Biochemist: The surface this nanobody covers takes in a helix, a strand and nearby loops of a muconolactone isomerase domain-containing protein from Bacteroidota.

The target sequence is: MSEFLLNSELLDAKGKDFMQLVSNQRTYIDEMIMDGKVTSYAISIDRTKLWAVIVAQSESDAVNIIANFPIIDYMQFELHELLFHNSAQDLVSHISLN

The starting nanobody is: EVQLVESGGGLVQPGGSLRLSCAASGVTSSNTRQGWFRQAPGKGREFVATHISTDRTDRTNYADSVKGRFTISRDNAGNSVYLQMNSLRAEDTAVYYCLFEEFLLGGTTRTRSYWGQGTQVTVSS

Co-folded model of the target and the binder:
Amino acid sequence: MSEFLLNSELLDAKGKDFMQLVSNQRTYIDEMIMDGKVTSYAISIDRTKLWAVIVAQSESDAVNIIANFPIIDYMQFELHELLFHNSAQDLVSHISLN
Amino acid sequence: EVQLVESGGGLVQPGGSLRLSCAASGVTSSNTRQGWFRQAPGKGREFVATHISTDRTDRTNYADSVKGRFTISRDNAGNSVYLQMNSLRAEDTAVYYCLFEEFLLGGTTRTRSYWGQGTQVTVSS
Repeated sequence: MSEFLLNSELLDAKGKDFMQLVSNQRTYIDEMIMDGKVTSYAISIDRTKLWAVIVAQSESDAVNIIANFPIIDYMQFELHELLFHNSAQDLVSHISLN
Repeated sequence: EVQLVESGGGLVQPGGSLRLSCAASGVTSSNTRQGWFRQAPGKGREFVATHISTDRTDRTNYADSVKGRFTISRDNAGNSVYLQMNSLRAEDTAVYYCLFEEFLLGGTTRTRSYWGQGTQVTVSS
């Protein structure tokens, strides 16, 4: 399994069509988090940027997770395979090993 | 590097039709997202239509305001995308931009996104 940073710009993210997809997007992301396929997800306060960390076997698998985002049509994105990704959740997981 | 050439815009009466073309050169991946956005004066770019094609996905989607009137397509060589616009309305007046993304797999390559120069569509009596 590898981790991929999703770095994206959101286009037309205040229009009616986009707003109708927000609930579907939240549901999809919640499912991906529960499945361990997304470990971080953030949108900028002005709704122009979206970042996520995708867990997948390959870049192709990561692209297909993103291709199924309800809001994919409003996204322009880059993927970066990560050497590592540390988070506060990782720190909490490691505390029990001492 | 991908280069995009848009064409097919113009002046048309309400109810008329236009066909936009976006020809890409330098494409290196068969995993692509191709689409159209538009921008009316004083507004941001608005989504119109996309075609996404990966090893597992081949689908189109449209903004609600154009469903049933606009059709996105591509040729089998995969380097040109088209937007057939029927039943045009005054609110379709905008500069139309094609978007071409390719997903480069393997190595140090990231996804690449390219925009066309824009083509004006004017729907007026």

How do they meet?

Structural biologist: The surface mixes acidic and hydrophobic side chains. The binder's CDR2 lies against the helix, CDR3 reaches the strand, and CDR1 and the framework meet the loops. Numbering is sequential along each chain, with no antibody scheme. All structures and binding effects here come from computation, not experiment.

Biochemist: What does the first trial, N31F in CDR1, do?

Structural biologist: It is expected to enhance affinity. The binder's Asn31 has no lasting contact, whereas phenylalanine rests against the target's Val63, Ala67, Ile72 and Phe77, probably burying a hydrophobic patch. The binder's Arg33 also trades its hydrogen bonds to the target backbone for a salt bridge with Asp73. This becomes the incumbent, the best design so far.

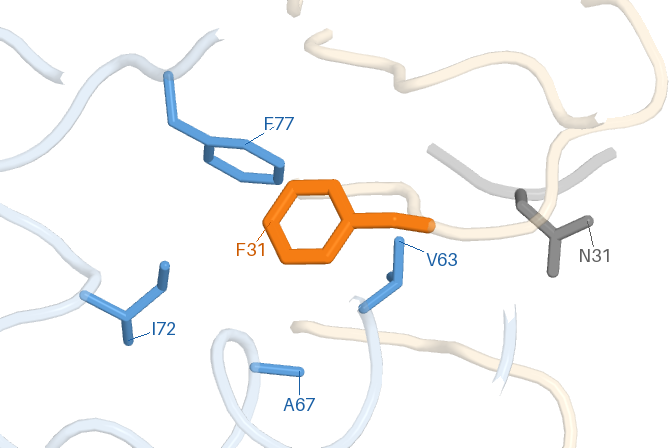
N31F beside the target's Val63, Ala67, Ile72 and Phe77, with the old side chain gray, the new one orange and target residues blue. The close-ups each come from a single predicted structure, whose polar contacts are dashed; the text counts only contacts that most of the models share.

Biochemist: What about S30Y/G107A/T111I, across CDR1 and CDR3?

Structural biologist: That is expected to reduce affinity greatly. In the incumbent, Ser30 grazes the target's Val63, Gly107 has no stable contact, and Thr111 packs against the target's Phe77 and hydrogen-bonds to its backbone. The variant has no reliable pose, and no single substitution can be blamed.

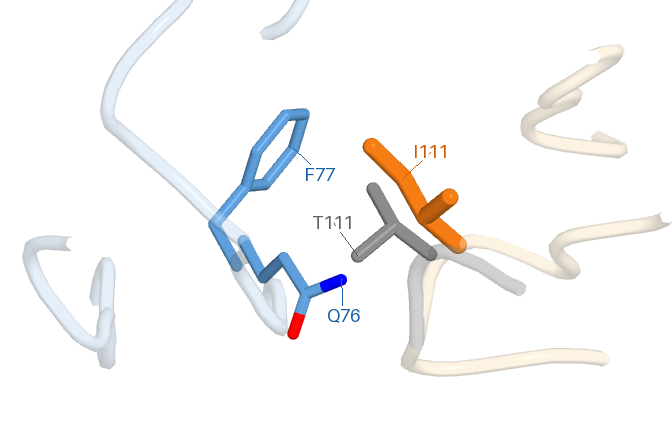
T111I with the target's Gln76 and Phe77.

Biochemist: And E101D/F103L/L105M, all in CDR3?

Structural biologist: Together they are expected to enhance affinity, and they carry forward. The contacts don't explain why. Binder position 101 loses its hydrogen bond to the target's Gln76; 103 keeps Glu59 but releases Val63, Phe77 and Leu79; and 105 leaves Glu59 and Ser60. Meanwhile, the binder's Arg33 gives up its salt bridge and again bonds to the target's Met75 backbone.

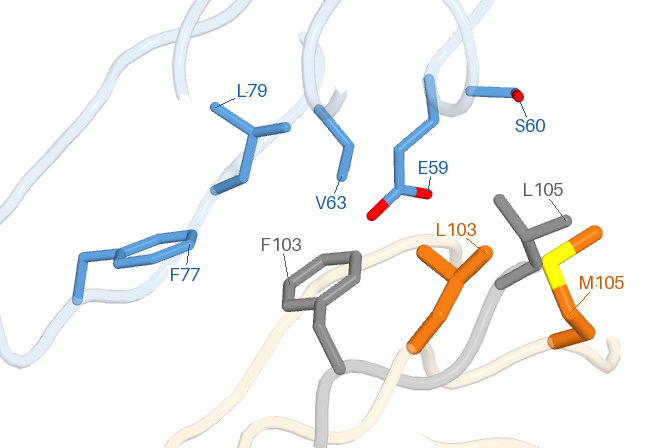
F103L and L105M with the target's Glu59, Ser60, Val63, Phe77 and Leu79.

Biochemist: How does R56Y fare in CDR2?

Structural biologist: It is expected to reduce affinity sharply. The binder's Arg56 lies against the target's Asp61 and Asn64, forming a salt bridge with Asp61. Tyrosine keeps only the Asn64 packing, and the binder's Asp55 loses its hydrogen bond there. This acidic part of the helix appears to need a positive partner.

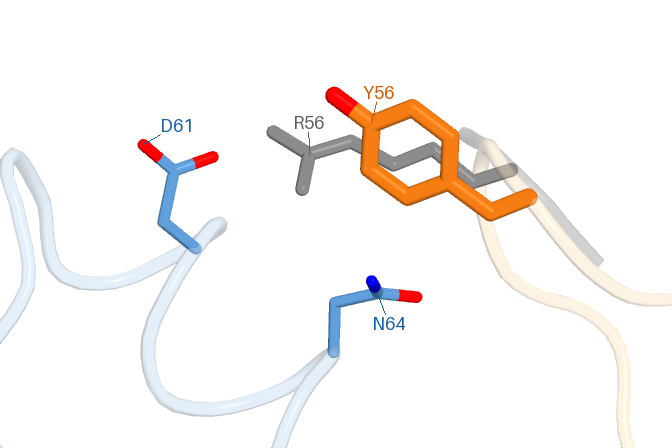
R56Y with the target's Asp61 and Asn64.

Biochemist: What happens with R112K in CDR3?

Structural biologist: Affinity is expected to fall. The binder's Arg112 only brushes the target's Phe77, and lysine makes no persistent contact. Both are positive, so arginine's reach or flat guanidinium group may matter, though such a faint contact explains little.

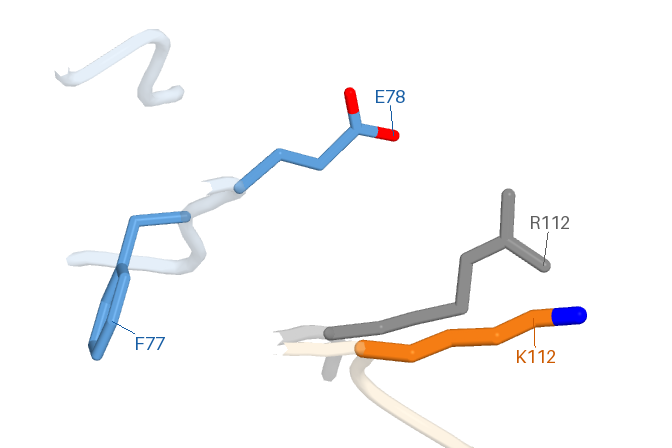
R112K with the target's Phe77 and Glu78.

Biochemist: And T32E in CDR1?

Structural biologist: We expect it to reduce affinity. The binder's Thr32 just touches the target's Val63; glutamate finds no partner, and the binder's Leu103 moves from the target's Glu59 toward Val63 and Phe77. A negative charge probably suits this hydrophobic patch poorly, especially with acidic surroundings.

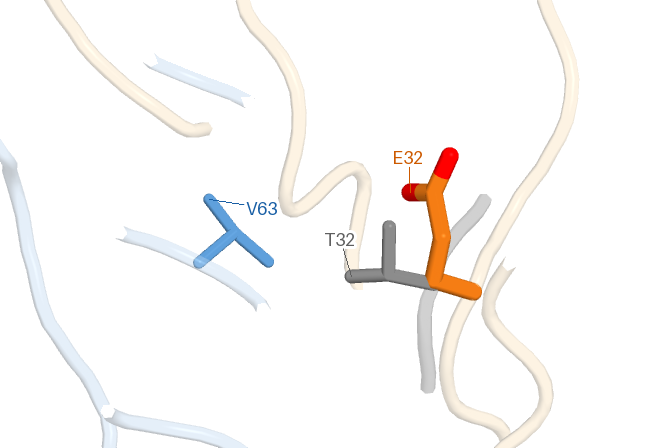
T32E with the target's Val63.

Biochemist: What does I52V do in CDR2?

Structural biologist: It is expected to reduce affinity markedly. The binder's Ile52 packs against the target's Ile72, while valine, one carbon smaller, only skims Ala67, Ile72 and Asp73. Framework contacts with the target's Asp12 and Gln76 also disappear. I infer that a close hydrophobic fit here helps seat the whole binder.

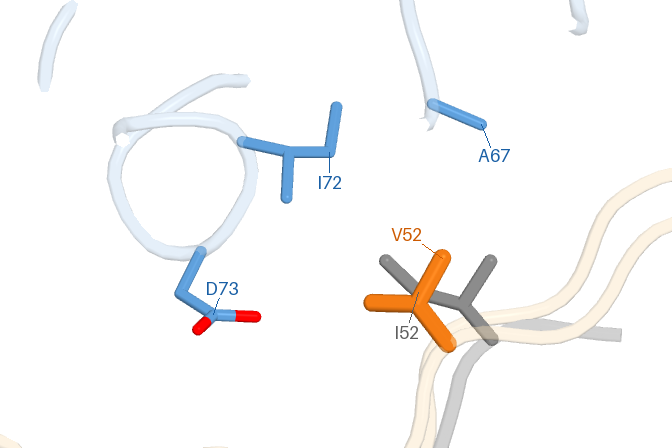
I52V with the target's Ala67, Ile72 and Asp73.

Biochemist: How about R59F/R110H/T111D, spanning CDR2 and CDR3?

Structural biologist: The combination is expected to reduce affinity. Phenylalanine loses the hydrogen bond from the binder's Arg59 to the target's Ala67 backbone. Histidine packs against the target's Glu78 and His80 more closely than Arg110 does, but aspartate abandons Thr111's contact with the target's Phe77 and sits near Glu78. Shifting charge toward negative may hurt on this surface, though the effects aren't separable.

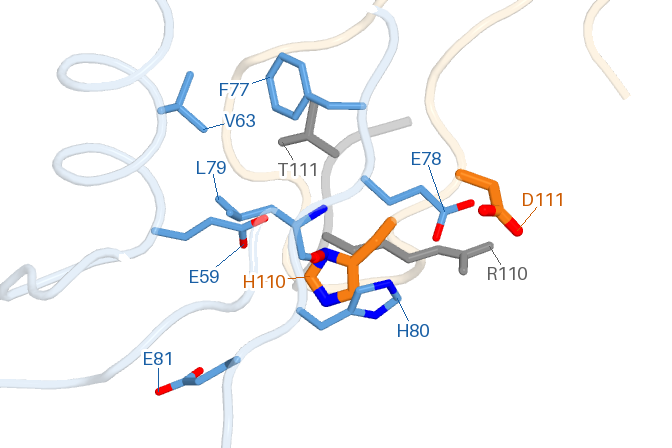
R110H and T111D with target residues including Phe77, Glu78 and His80.

Biochemist: And R59K/D101F/T109S, in those same loops?

Structural biologist: A large drop in affinity is expected. In the incumbent, Arg59 bonds to the target's Ala67 backbone, Asp101 grazes Phe77, and Thr109 rests on Glu59. No dependable pose emerges for the variant, so I can't say which contact fails.

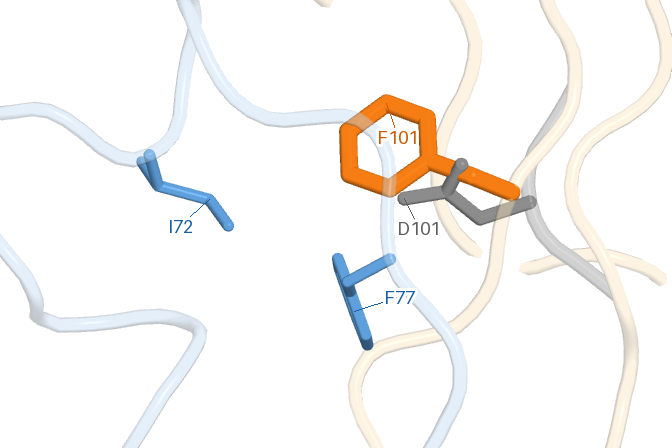
D101F with the target's Ile72 and Phe77, the variant laid onto the incumbent's pose.

Biochemist: What about D101L alone?

Structural biologist: It is expected to reduce affinity severely. The binder's Asp101 makes only slight contact with the target's Phe77, yet leucine leaves no credible pose. The contacts don't account for that; perhaps a short acidic side chain helps shape CDR3.

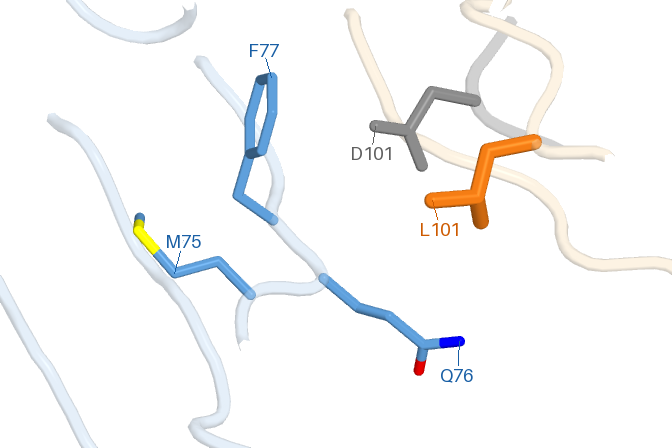
D101L with the target's Met75, Gln76 and Phe77.

Biochemist: What does R33A do in CDR1?

Structural biologist: Expect it to reduce affinity greatly. The binder's Arg33 hydrogen-bonds to the backbone of the target's Ile72 and Met75. Alanine has neither the reach nor the side-chain donors, and the pose becomes uncertain, suggesting that arginine anchors the binder where the loop enters the strand.

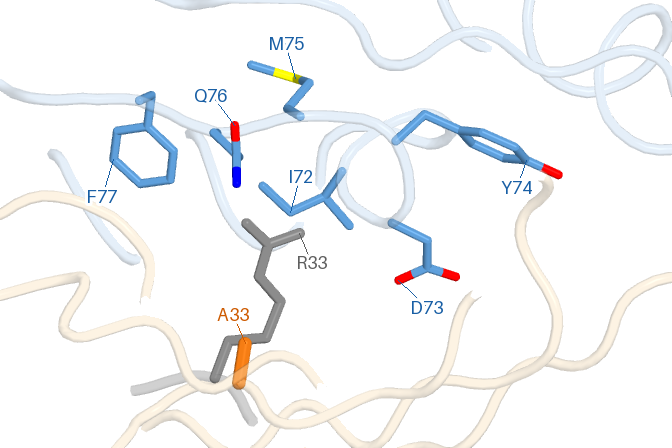
R33A with the target's stretch from Ile72 to Phe77.

Biochemist: And D55H/D101F/R110Y, in CDR2 and CDR3?

Structural biologist: These are expected to reduce affinity steeply. The incumbent's Asp55 hydrogen-bonds to the target's Ser60 and Asn64, while its Asp101 and Arg110 touch the strand lightly. The variant has no trustworthy pose. It shares D101F with another variant that loses its pose, which is suggestive but doesn't isolate the cause.

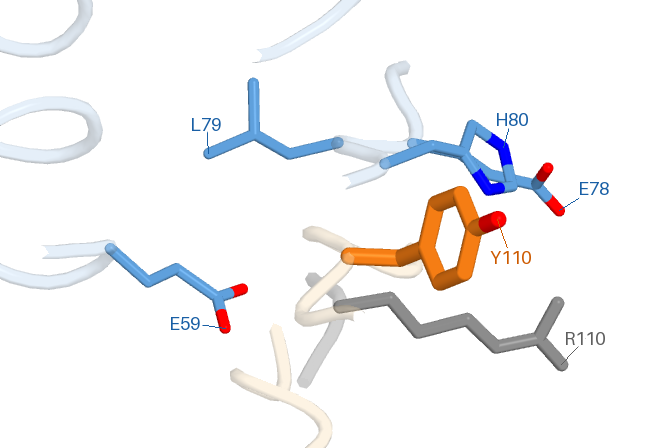
R110Y with the target's Glu59, Glu78, Leu79 and His80, the variant laid onto the incumbent's pose.

Biochemist: How does R33I/T54V/R56I fare, across CDR1 and CDR2?

Structural biologist: Affinity is expected to be much lower. Hydrophobic side chains cannot reproduce the binder's Arg33 bonds to the target backbone, its Thr54 hydrogen bond to Asn64, or its Arg56 salt bridge with Asp61. No convincing pose remains. Replacing either arginine is already costly in other trials, so Thr54's share is unknown.

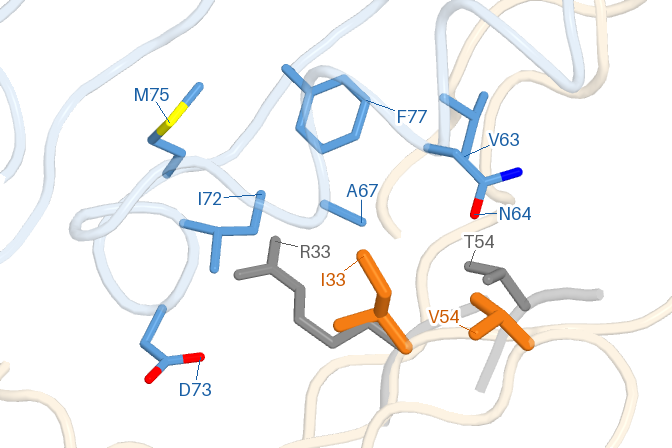
R33I and T54V with target residues including Asn64, Ile72 and Met75, the variant laid onto the incumbent's pose.

Biochemist: What about T32W/R33M/T50H, in the same loops?

Structural biologist: That is expected to reduce affinity substantially. Tryptophan reaches the target's Ala67, Ile72 and Phe77, and histidine adds a hydrogen bond to Asp73, but methionine loses the backbone bonds of the binder's Arg33. The binder shifts, shedding framework contacts with the target's Leu11 and Asp12. The new contacts apparently cannot make up for those losses.

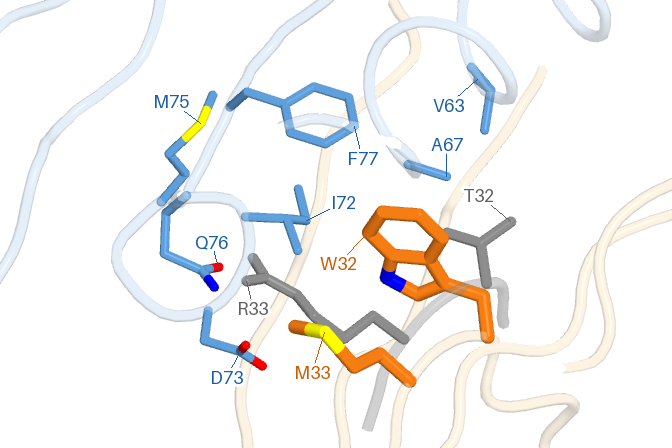
T32W and R33M with target residues including Ala67, Ile72, Met75 and Phe77.

Biochemist: And T50F by itself?

Structural biologist: It is expected to reduce affinity heavily. The binder's Thr50 sits against the target's Asp73, and with phenylalanine the pose is unresolved. A ring may be too bulky here, which would also fit the shift in the variant carrying histidine.

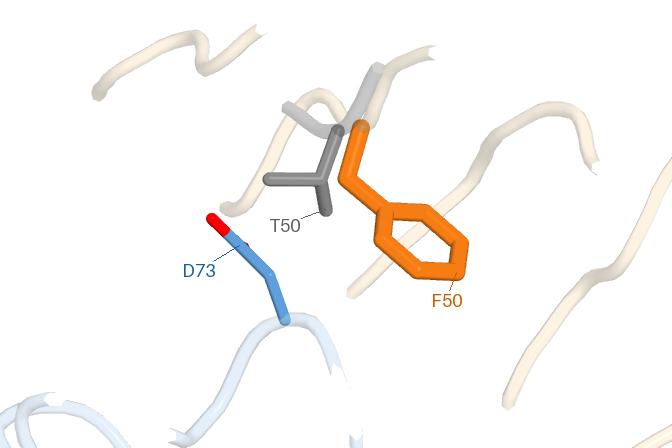
T50F with the target's Asp73.

Biochemist: What happens with R59A in CDR2?

Structural biologist: We expect a large reduction in affinity. Alanine loses the hydrogen bond from the binder's Arg59 to the target's Ala67 backbone, and framework packing on the target's Asp12 and Asp17 goes too. Arginine likely steadies the binder near the helix's end.

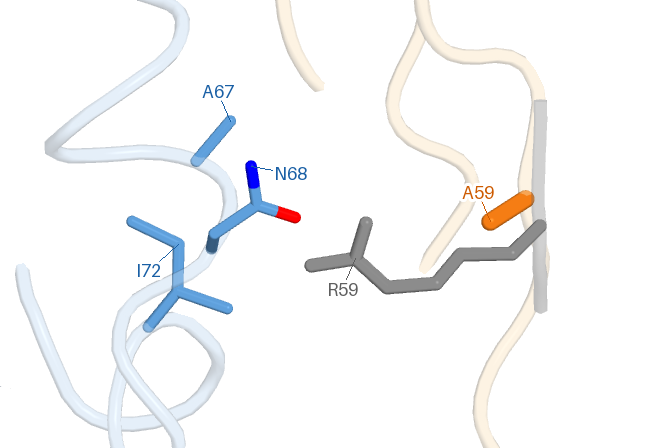
R59A with the target's Ala67, Asn68 and Ile72.

Biochemist: How about T111L in CDR3?

Structural biologist: It is expected to enhance affinity greatly, making this the new incumbent. Like threonine, leucine packs against the target's Phe77, but it adds Leu79, with which it also forms a backbone hydrogen bond. The binder's Thr108 pairs with the target's Glu81 backbone, and its Thr32 and Asp101 settle against Val63 and Phe77, respectively. Leucine's hydrophobic reach probably helps CDR3 align as a neighboring strand. The earlier isoleucine comes with other substitutions, so it offers no clean comparison.

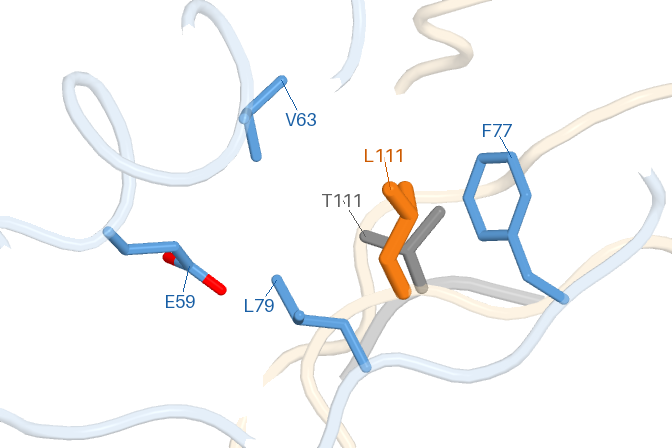
T111L with the target's Glu59, Val63, Phe77 and Leu79.

Biochemist: What does D55P do in CDR2?

Structural biologist: It is expected to reduce affinity strongly. Proline loses the hydrogen bonds from the binder's Asp55 to the target's Ser60 and Asn64, and the binder's Arg56 stops packing against Asp61. Both the missing carboxylate and proline's constrained backbone could contribute.

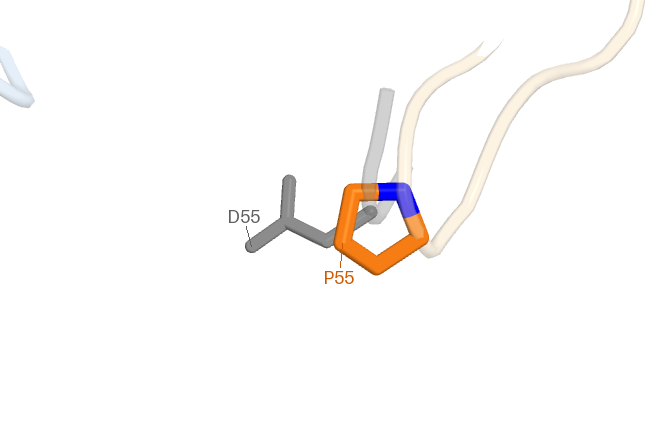
D55P, with the old binder laid onto the new pose and no target residue close enough to draw.

Biochemist: And D101E in CDR3?

Structural biologist: This reversion is expected to reduce affinity considerably. The binder's Asp101 now packs against the target's Phe77, whereas glutamate merely brushes Gln76. The binder's Thr32 also leaves the target's Val63, and its Ser113 leaves Gln76. Since the charge is unchanged, length seems to matter in this background.

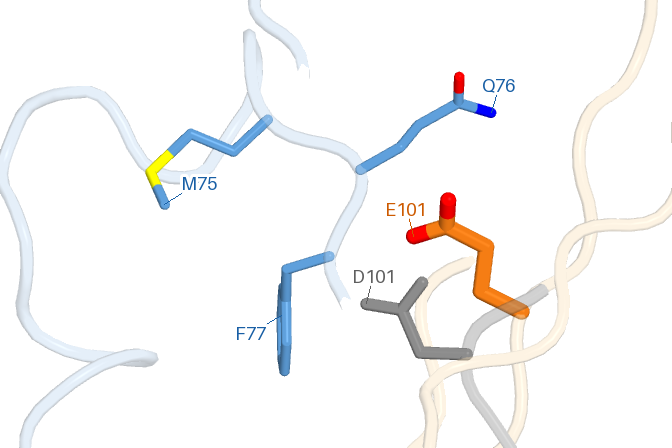
D101E with the target's Met75, Gln76 and Phe77.

Biochemist: Which design comes out best overall?

Structural biologist: The one carrying N31F/E101D/F103L/L105M/T111L. It has a confidently modelled interface and is expected to bind far more tightly than the start.

Its sequence is: EVQLVESGGGLVQPGGSLRLSCAASGVTSSFTRQGWFRQAPGKGREFVATHISTDRTDRTNYADSVKGRFTISRDNAGNSVYLQMNSLRAEDTAVYYCLFDELLMGGTTRLRSYWGQGTQVTVSS

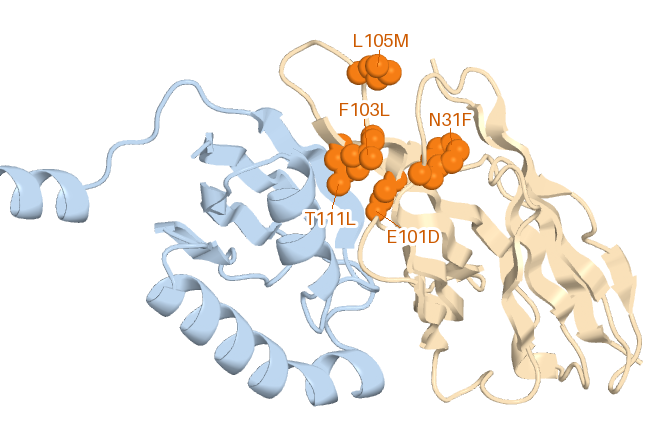
The whole final complex, target pale blue and binder pale orange, with side chains that differ from the start as orange spheres.

Biochemist: So what does this target want from a binder?

Structural biologist: Along its strand, the predictions favor backbone pairing with CDR3, leucine at binder position 111 against the target's Phe77 and Leu79, and a short aspartate at binder position 101. They favor arginine at 112, which in the final model forms a salt bridge with the target's Glu78. Phenylalanine is preferred to asparagine at binder position 31, although its initial packing is no longer a steady contact.

On the helix and adjoining loop, they favor the binder's Arg33 and Arg59 bonding to the target backbone, Arg56 pairing with the target's Asp61, and Asp55 bonding to the target's Ser60 and Asn64. The binder's Ile52 should fit against the target's Ile72, with a small Thr50 beside Asp73.

The predictions argue against removing those arginines, shortening the binder's Ile52, or giving it a ring at 50, proline at 55, glutamate at 32 or a larger side chain at 101.